Researcher: The target is the protein-export protein SecB from Alphaproteobacteria: MSKGKKGKKTTDTVNQQSDAAQGGLFSSEAIAGDPASENATERRVISNIQYVKDLSFENPNSPISLRPSNEQPRIEVTVNINAQRLQGETFEVALQALVSAKFQEKTAFLVDLTYAGVFTLEQIPDEEREAILLVYCPTLLFPFVRRIISDTTRDGGFPPLMVDPIDFSNLYQSRKRQNRQEVA

The starting nanobody, numbered sequentially along its chain, is: QVQLVESGGGLVQAGGSLRLSCAASRRISSFSAMAWFRQAPGKEREFVAKINLIDGSTTYGDSVKGRFTISRDNAEYLVYLQMDSLKPEDTAVYYCAATKWVRLNGPDDEYDYWGQGTQVTVSS

In silico complex, binder last:
């Protein structure tokens, strides 16, 4: 008696391409939402493969940093994105998460994770490409980044760290505003 | 192993023009941005111009806005800095830099790769 997942009904409309040969089974694509002509099938983002590119964990003050304490560490999270064209409209998008945890000024742990996916953009206009690569793709990768960080910190002997949700759209828009010159 | 090599520097009279080139050892589409910086003797390194290699947009430092233009080569191995209406205060060593990262909530644009620099001297 397997029950799929309920509650997942979402606004996302899946693409109609039935290419389930391999790995392609879970292609979730963004919907452009243009009712006038074609549907989202013409504009698609295909998620091909995902992987850890690099993972570093440091516990430089072990085992002392692992002694029982009532103090909570100060957590800082920095997020970086690389988007690299591989061929045609296929890109590698890498999400780097840098996590620093400190008690006062002493390091508890450091995590440097780069997690990537390969995405193919179909019928995406040039002016929308950056937002797809810097917002949509990282949003798809982030849940896996969060899980890996949680598992890694737990394996490091600390309570699992759950990184707060990141609004990549907000960060992207804020960066775009900072790069534009404001009029007086 | 990314290498950046600047060329095109030299001596020019005030009001003149000069075009710098930055040759990359890899296709520039592998970077998220490339930029020009400059450093005059006794001063800190100053941002000059940046090209976003994902969407093609450009950004300029206030002191060069309207006079300098950054652009890319169609063959995707070169980035240029066209410098017009040069002034003596533009005298500096000009550096090309590149990064593969878009840093959303970290420090300002930090660049992973730097060239050796090329001297530009603007005489009165």
């Amino acid at each position: 008696m397997s029950k799929g997942k309920k509650g997942k009904k979402t606004t996302d409309t899946v693409n109609q391409q039935s290419d389930a040969a391999q790995g392609g089974l879970f292609s979730s694509e963004a919907i452009a939402g243009d009712p006038a002509s074609e549907n989202a099938t013409e504009r698609r983002v295909i998620s091909n493969i995902q992987y850890v590119k690099d993972l570093s964990f440091e516990n430089p003050n072990s085992p002392i940093s692992l002694r029982p304490s009532n103090e909570q560490p100060r957590i800082e999270v920095t997020v970086n994105i690389n988007a690299q064209r591989l061929q045609g409209e296929t890109f590698e998008v890498a999400l780097q998460a840098l996590v620093s945890a400190k008690f006062q000024e002493k390091t508890a742990f450091l995590v440097d994770l780069t997690y990537a996916g390969v995405f193919t953009l179909e019928q995406i206009p040039d002016e929308e490409r950056e937002a797809i690569l810097l917002v949509y793709c990282p949003t798809l990768l982030f849940p896996f980044v969060r899980r890996i960080i949680s598992d890694t910190t737990r394996d490091g002997g600390f309570p699992p760290l759950m990184v707060d949700p990141i609004d990549f759209s907000n960060l992207y828009q804020s960066r775009k505003r900072q790069n534009r010159q404001e009029v007086a | 192993q990314v290498q950046l090599v600047e060329s095109g520097g030299g001596l020019v009279q005030a009001g003149g023009s000069l075009r710098l080139s930055c040759a990359a050892s890899r296709r520039i589409s592998s970077f998220s941005a490339m930029a020009w910086f400059r450093q005059a003797p006794g001063k800190e390194r100053e941002f000059v111009a940046k090209i976003n290699l994902i969407d093609g947009s450009t950004t300029y430092g206030d002191s060069v806005k309207g006079r300098f233009t950054i652009s890319r080569d169609n063959a995707e191995y070169l980035v240029y800095l066209q410098m017009d209406s040069l002034k003596p205060e533009d005298t500096a060593v000009y550096y090309c830099a590149a990064t593969k990262w878009v840093r959303l909530n970290g420090p300002d644009d930090e660049y992973d790769y730097w060239g050796q620099g090329t001297q530009v001297t603007v005489s009165s």

How does it sit?

Modeller: Structures and binding outcomes here are computed, not measured, and may be mistaken. CDR3 runs along a target strand, with the backbones of binder V102 and L104 hydrogen-bonding to target I81 and V79. Binder W101 lies across the strand, while V102 and L104 reach neighbouring helices. In CDR2, I54 rests against target E130 and L134.

Researcher: If I introduce K100R/D109L in CDR3, does predicted binding go down?

Modeller: No, it holds steady, so the starting design remains the reference. Arginine keeps lysine's backbone hydrogen bond to target N82, an interaction that needs no particular side chain. Binder D109 has no steady partner, and leucine only grazes target N80.

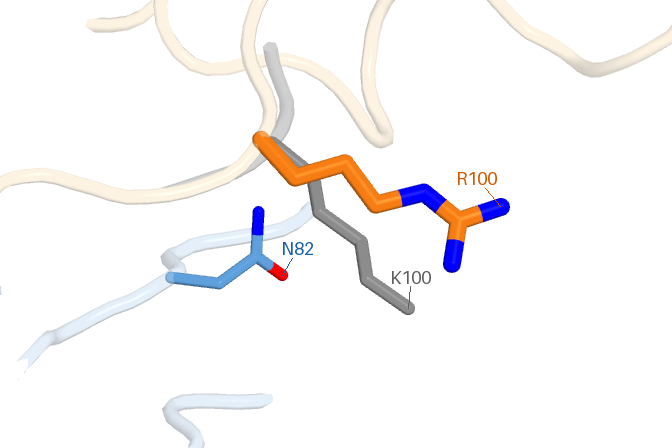
K100R beside target N82, with the old side chain gray, the new one orange and target residues blue. These views use one predicted model apiece and draw its polar contacts as dashes; some don't hold up in repeat predictions, and the text doesn't count them.

Researcher: Evaluate how V102F in CDR3 affects this binder.

Modeller: It is predicted to outperform the reference, and replaces it. Phenylalanine keeps valine's backbone bond to target I81 and its contacts with L134 and R175, and also reaches Y172. Binder L104 now meets Y172 too, and G106 gains a backbone bond to target R175. The ring probably fills space that valine leaves empty.

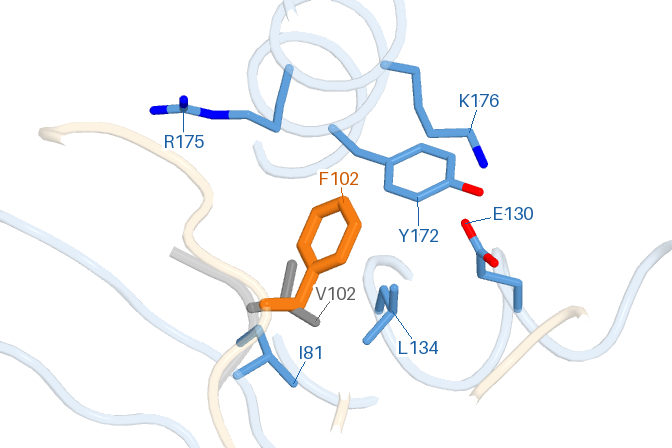
V102F with target I81, L134, Y172 and R175.

Researcher: Is I54L/D108S expected to keep, gain or lose binding?

Modeller: Likely to gain it, and both mutations carry forward. In CDR2, leucine adds target A83 and L133 to isoleucine's contacts with E130 and L134, suggesting a better fit to this largely hydrophobic patch. In CDR3, serine trades aspartate's salt bridge with target R175 for a hydrogen bond to E182. Either mutation could be responsible.

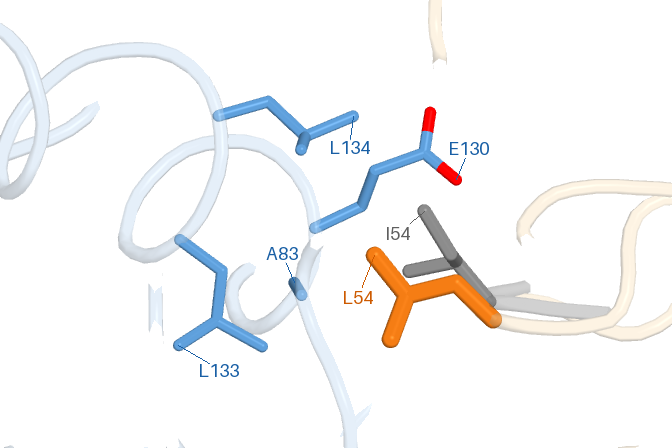
I54L with target A83, E130, L133 and L134.

Researcher: Would R103Q/S108D leave it binding any differently from the reference?

Modeller: Yes, far more weakly, by prediction. Glutamine preserves arginine's contact with target N80 and backbone bond to R175. Aspartate gives up serine's bond to target E182 for a salt bridge with R175 and a hydrogen bond to Q178. These contacts don't explain so large a drop.

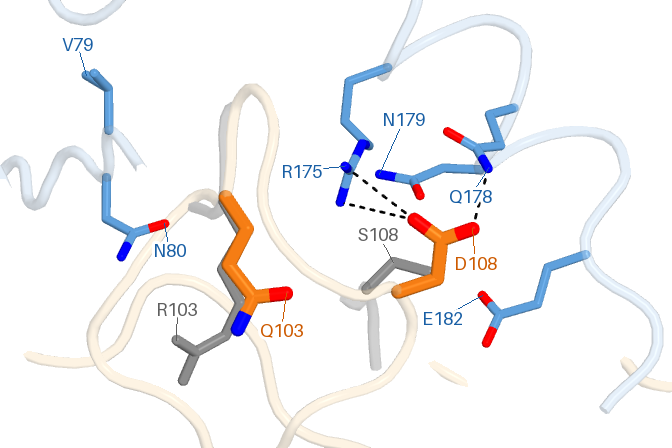
R103Q/S108D with target N80, R175, Q178 and E182.

Researcher: How should L104V in CDR3 rank against the reference?

Modeller: Below it, in predicted binding. Valine retains leucine's backbone bond to target V79 and its contacts with V79, I81, F168 and L171, but loses Y172, as does binder F102. The shorter side chain probably underfills this hydrophobic pocket between strand and helix.

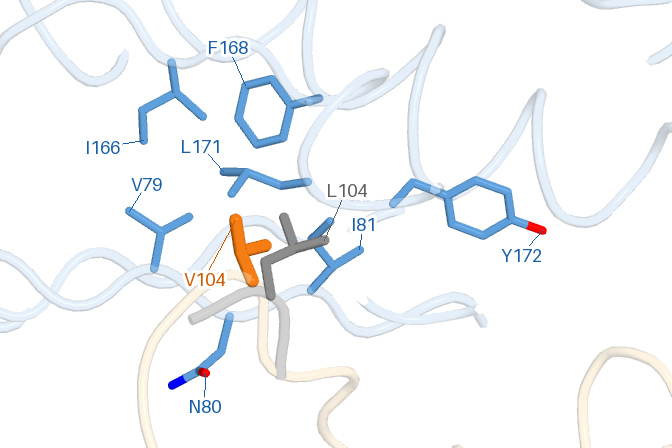
L104V with target V79, I81, F168, L171 and Y172.

Researcher: Can you tell me whether L54K/F102M improves or worsens binding?

Modeller: It is predicted to worsen it greatly. The variant has no reliable placement on the target, so I can't describe new contacts. In the reference, binder L54 and F102 both touch target L134. Adding a charge and removing a ring may together undermine that hydrophobic region.

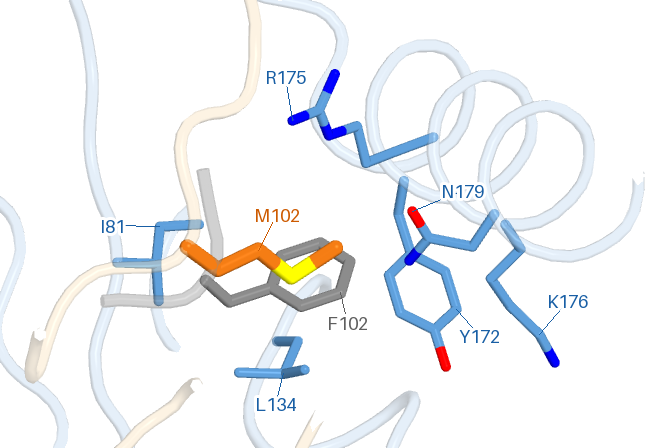
F102M with target I81, L134, Y172 and R175.

Researcher: If I introduce W101D/R103D in CDR3, does predicted binding go down?

Modeller: Yes, it drops steeply, and the docking becomes uncertain. Tryptophan normally covers target N80, I81, N82 and Q96, and arginine also lies against N80. Small, charged aspartates would probably cover this strand poorly and repel each other, though their effects can't be separated.

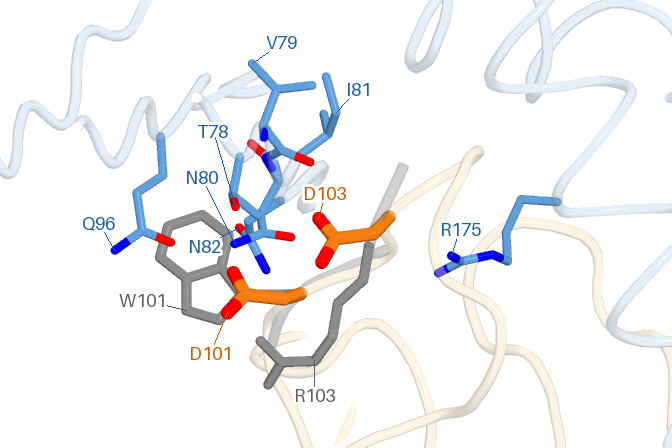
W101D/R103D laid onto the earlier design's pose, with target N80, I81, N82, Q96 and R175.

Researcher: Evaluate D55S/S108K against the reference.

Modeller: It is predicted to do better, and becomes the reference. In CDR2, serine removes a negative charge beside target E130, though it sacrifices a salt bridge with K176. At binder 108, lysine extends along target R175, Q178 and E182, replacing serine's hydrogen bond to E182 with a salt bridge. Both relieving repulsion and pairing charges could help.

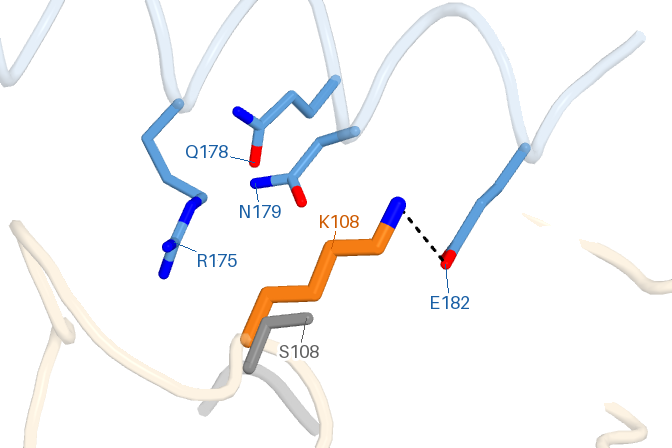
S108K with target R175, Q178, N179 and E182.

Researcher: Is T59V in CDR2 expected to keep, gain or lose binding?

Modeller: Likely to keep it, so the reference stays. Threonine touches target V183, whereas the similarly sized valine has no lasting contact. That interaction appears to contribute little.

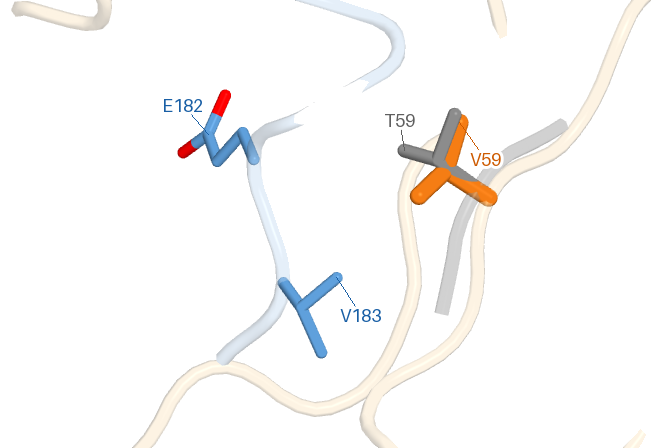
T59V with target E182 and V183.

Researcher: Would L54K alone make it bind any differently?

Modeller: Yes, it is expected to bind more weakly. Leucine nestles among target A83, E130, L133 and L134, but lysine only brushes A83 and forms no salt bridge with E130. This spot seems to need hydrophobic packing, despite the nearby acid.

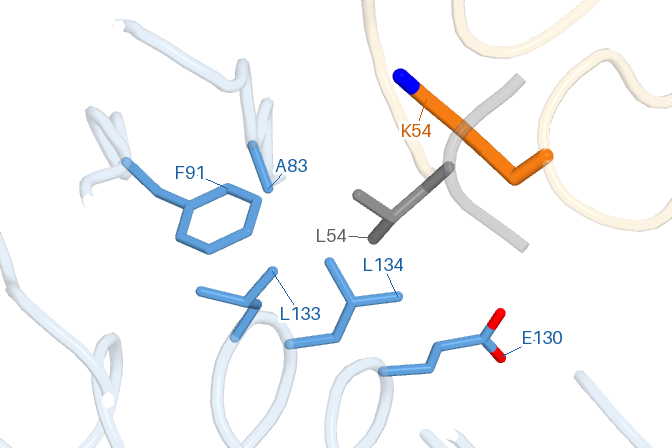
L54K with target A83, E130, L133 and L134.

Researcher: Where should S30D/R103K rank?

Modeller: Below the reference, in predicted binding. In CDR1, aspartate keeps serine's backbone bond to target N82. In CDR3, lysine keeps arginine's contact with target N80 and backbone bond to R175. The contacts offer no explanation, and either mutation might carry the cost.

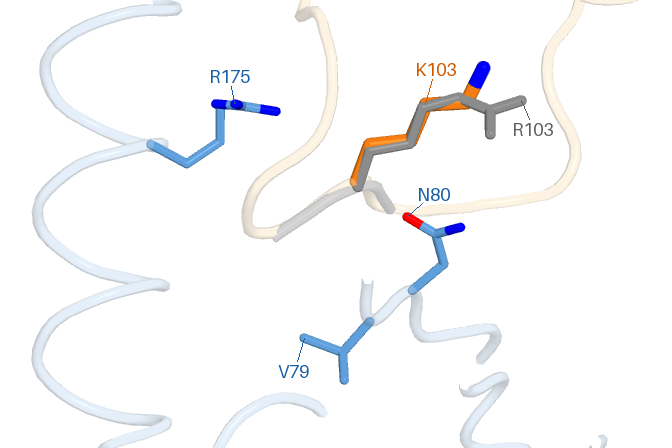
R103K with target V79, N80 and R175.

Researcher: Does K108D/D112E in CDR3 improve or worsen binding?

Modeller: Neither; the prediction looks neutral, and the reference stands. Aspartate loses lysine's contacts with target Q178 and E182 but forms a salt bridge with R175. Binder 112 has no steady partner either way. With opposite charges nearby on the target helix, one salt bridge may substitute for another.

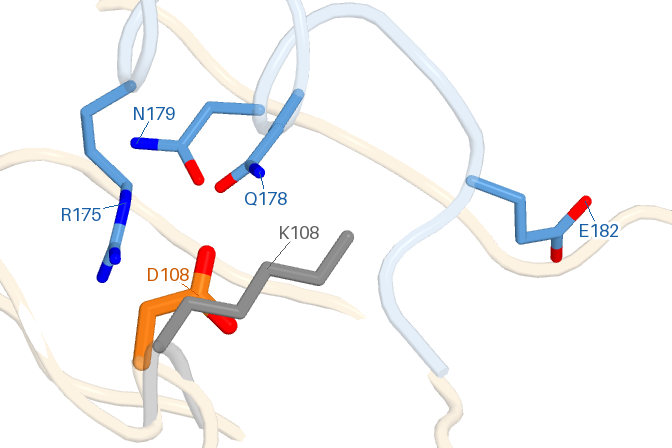
K108D with target R175, Q178, N179 and E182.

Researcher: If I introduce F102I, does predicted binding go down?

Modeller: Yes, it drops. Isoleucine holds the backbone bond to target I81 and still meets L134 and R175, but misses Y172. Binder L104 also loses Y172, and G106 loses its bond to target R175. This reverses gains seen in the V102F round, suggesting that the ring's size and shape matter beyond hydrophobicity.

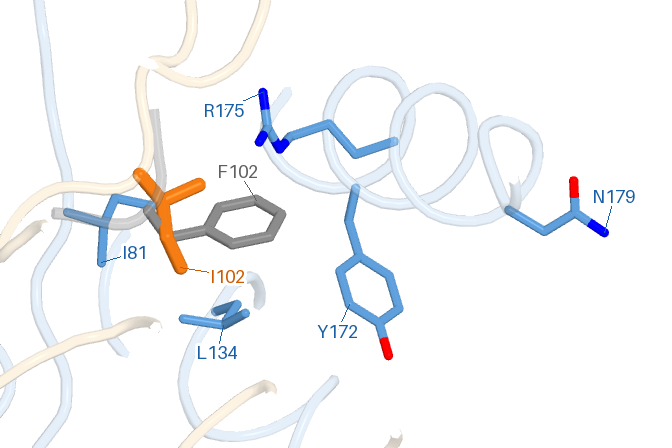
F102I with target I81, L134, Y172 and R175.

Researcher: Evaluate L104F/N105H in CDR3.

Modeller: It is predicted to underperform the reference. Phenylalanine touches the same pocket residues as leucine but loses the backbone bond to target V79. Histidine stays against target T78 without asparagine's hydrogen bonds to the V77 and V79 backbone. Either bulkier side chain may be pushing the loop off the strand.

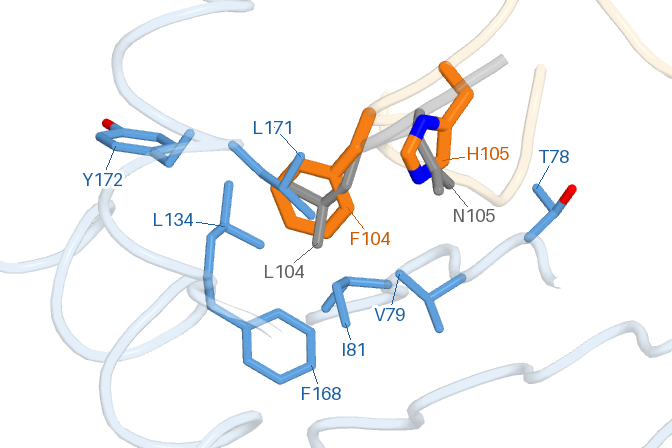
L104F/N105H with target T78, V79, I81, F168, L171 and Y172.

Researcher: Is S30D/K108D expected to keep, gain or lose binding?

Modeller: Likely to lose it. Binder D30 retains the backbone bond to target N82 and adds contact with Q84. Binder D108 pairs with target R175 but sits near the like-charged E182, lysine's former partner. Since K108D looks neutral alongside D112E, and S30D appears in another losing round, suspicion falls on S30D, although it is never tested alone.

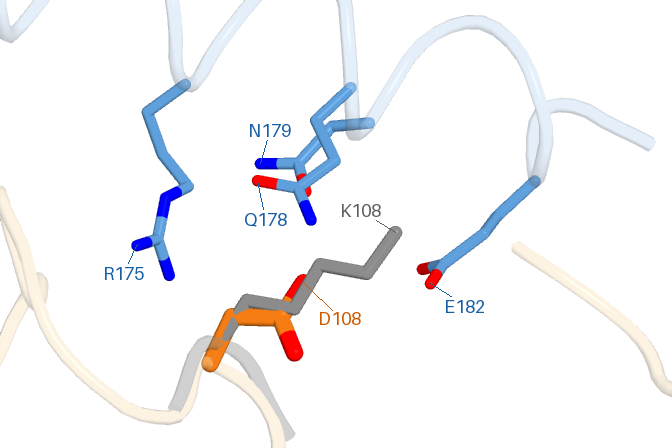
K108D with target R175, Q178, N179 and E182.

Researcher: Would N105G change how it binds?

Modeller: Yes, predicted binding is far weaker. Asparagine hydrogen-bonds to the backbone of target V77 and V79 and rests on T78. Glycine loses those bonds and only skims T78, V79 and R175, while binder L104 slips away from target Y172. Asparagine probably fastens the loop to the strand, and glycine's flexibility may add to the cost.

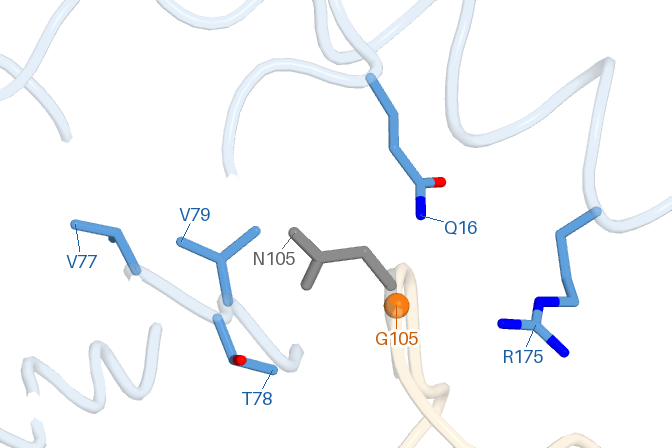
N105G with target V77, T78, V79 and R175.

Researcher: How should W101V/L104D rank?

Modeller: Far below the reference by prediction, with no dependable bound arrangement. Valine would offer much less surface than tryptophan to the target strand around N80 and N82. Aspartate would put a charge where leucine sits among target V79, I81, F168, L171 and Y172. Both are plausible causes.

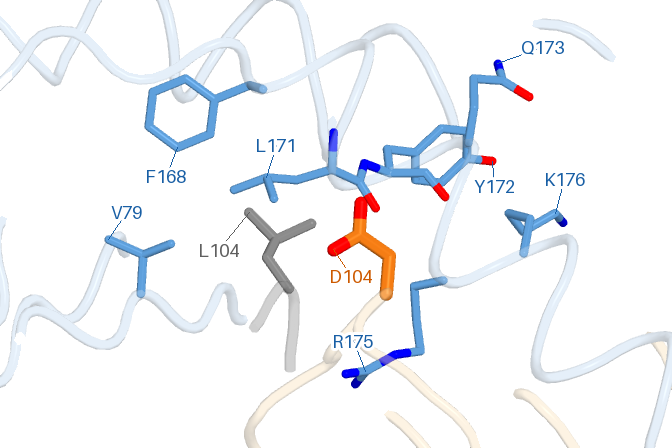
L104D laid onto the earlier design's pose, with target V79, F168, L171 and Y172.

Researcher: Which design comes out best overall?

Modeller: The one carrying I54L/D55S/V102F/D108K, predicted to bind far better than the start, with a confidently modelled interface: QVQLVESGGGLVQAGGSLRLSCAASRRISSFSAMAWFRQAPGKEREFVAKINLLSGSTTYGDSVKGRFTISRDNAEYLVYLQMDSLKPEDTAVYYCAATKWFRLNGPKDEYDYWGQGTQVTVSS

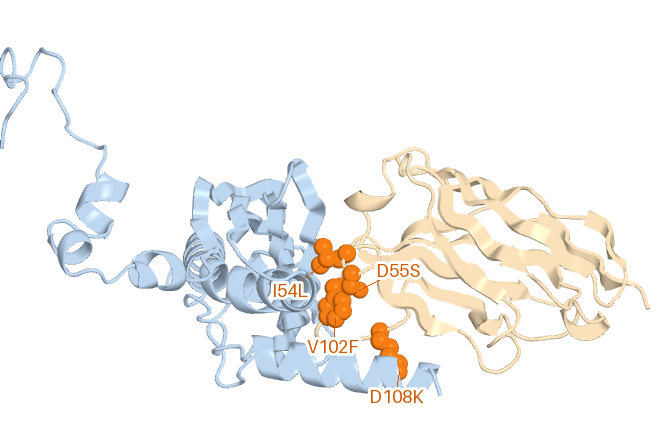
The whole final complex, with the target pale blue, the binder pale orange and side chains that differ from the start as orange spheres.

Researcher: What does this target want from a binder?

Modeller: The predictions favor a CDR3 that pairs its backbone with target V79 and I81, secured by asparagine at binder 105. They favor an aromatic ring at binder 102 reaching target Y172, leucine at 104 in the pocket by target F168 and L171, and leucine at 54 against target L133 and L134. Binder W101 and R103 seem worth keeping, though they are only changed in pairs.

The best design also has serine at binder 55 and lysine at 108, but these are favored jointly, and 108 can tolerate either charge. Binder 59, 100, 109 and 112 accept the substitutions tried. The predictions argue against shrinking binder 102, 104 or 105, adding bulk at 104 and 105 together, placing charges in the hydrophobic sites and, more tentatively, aspartate at 30.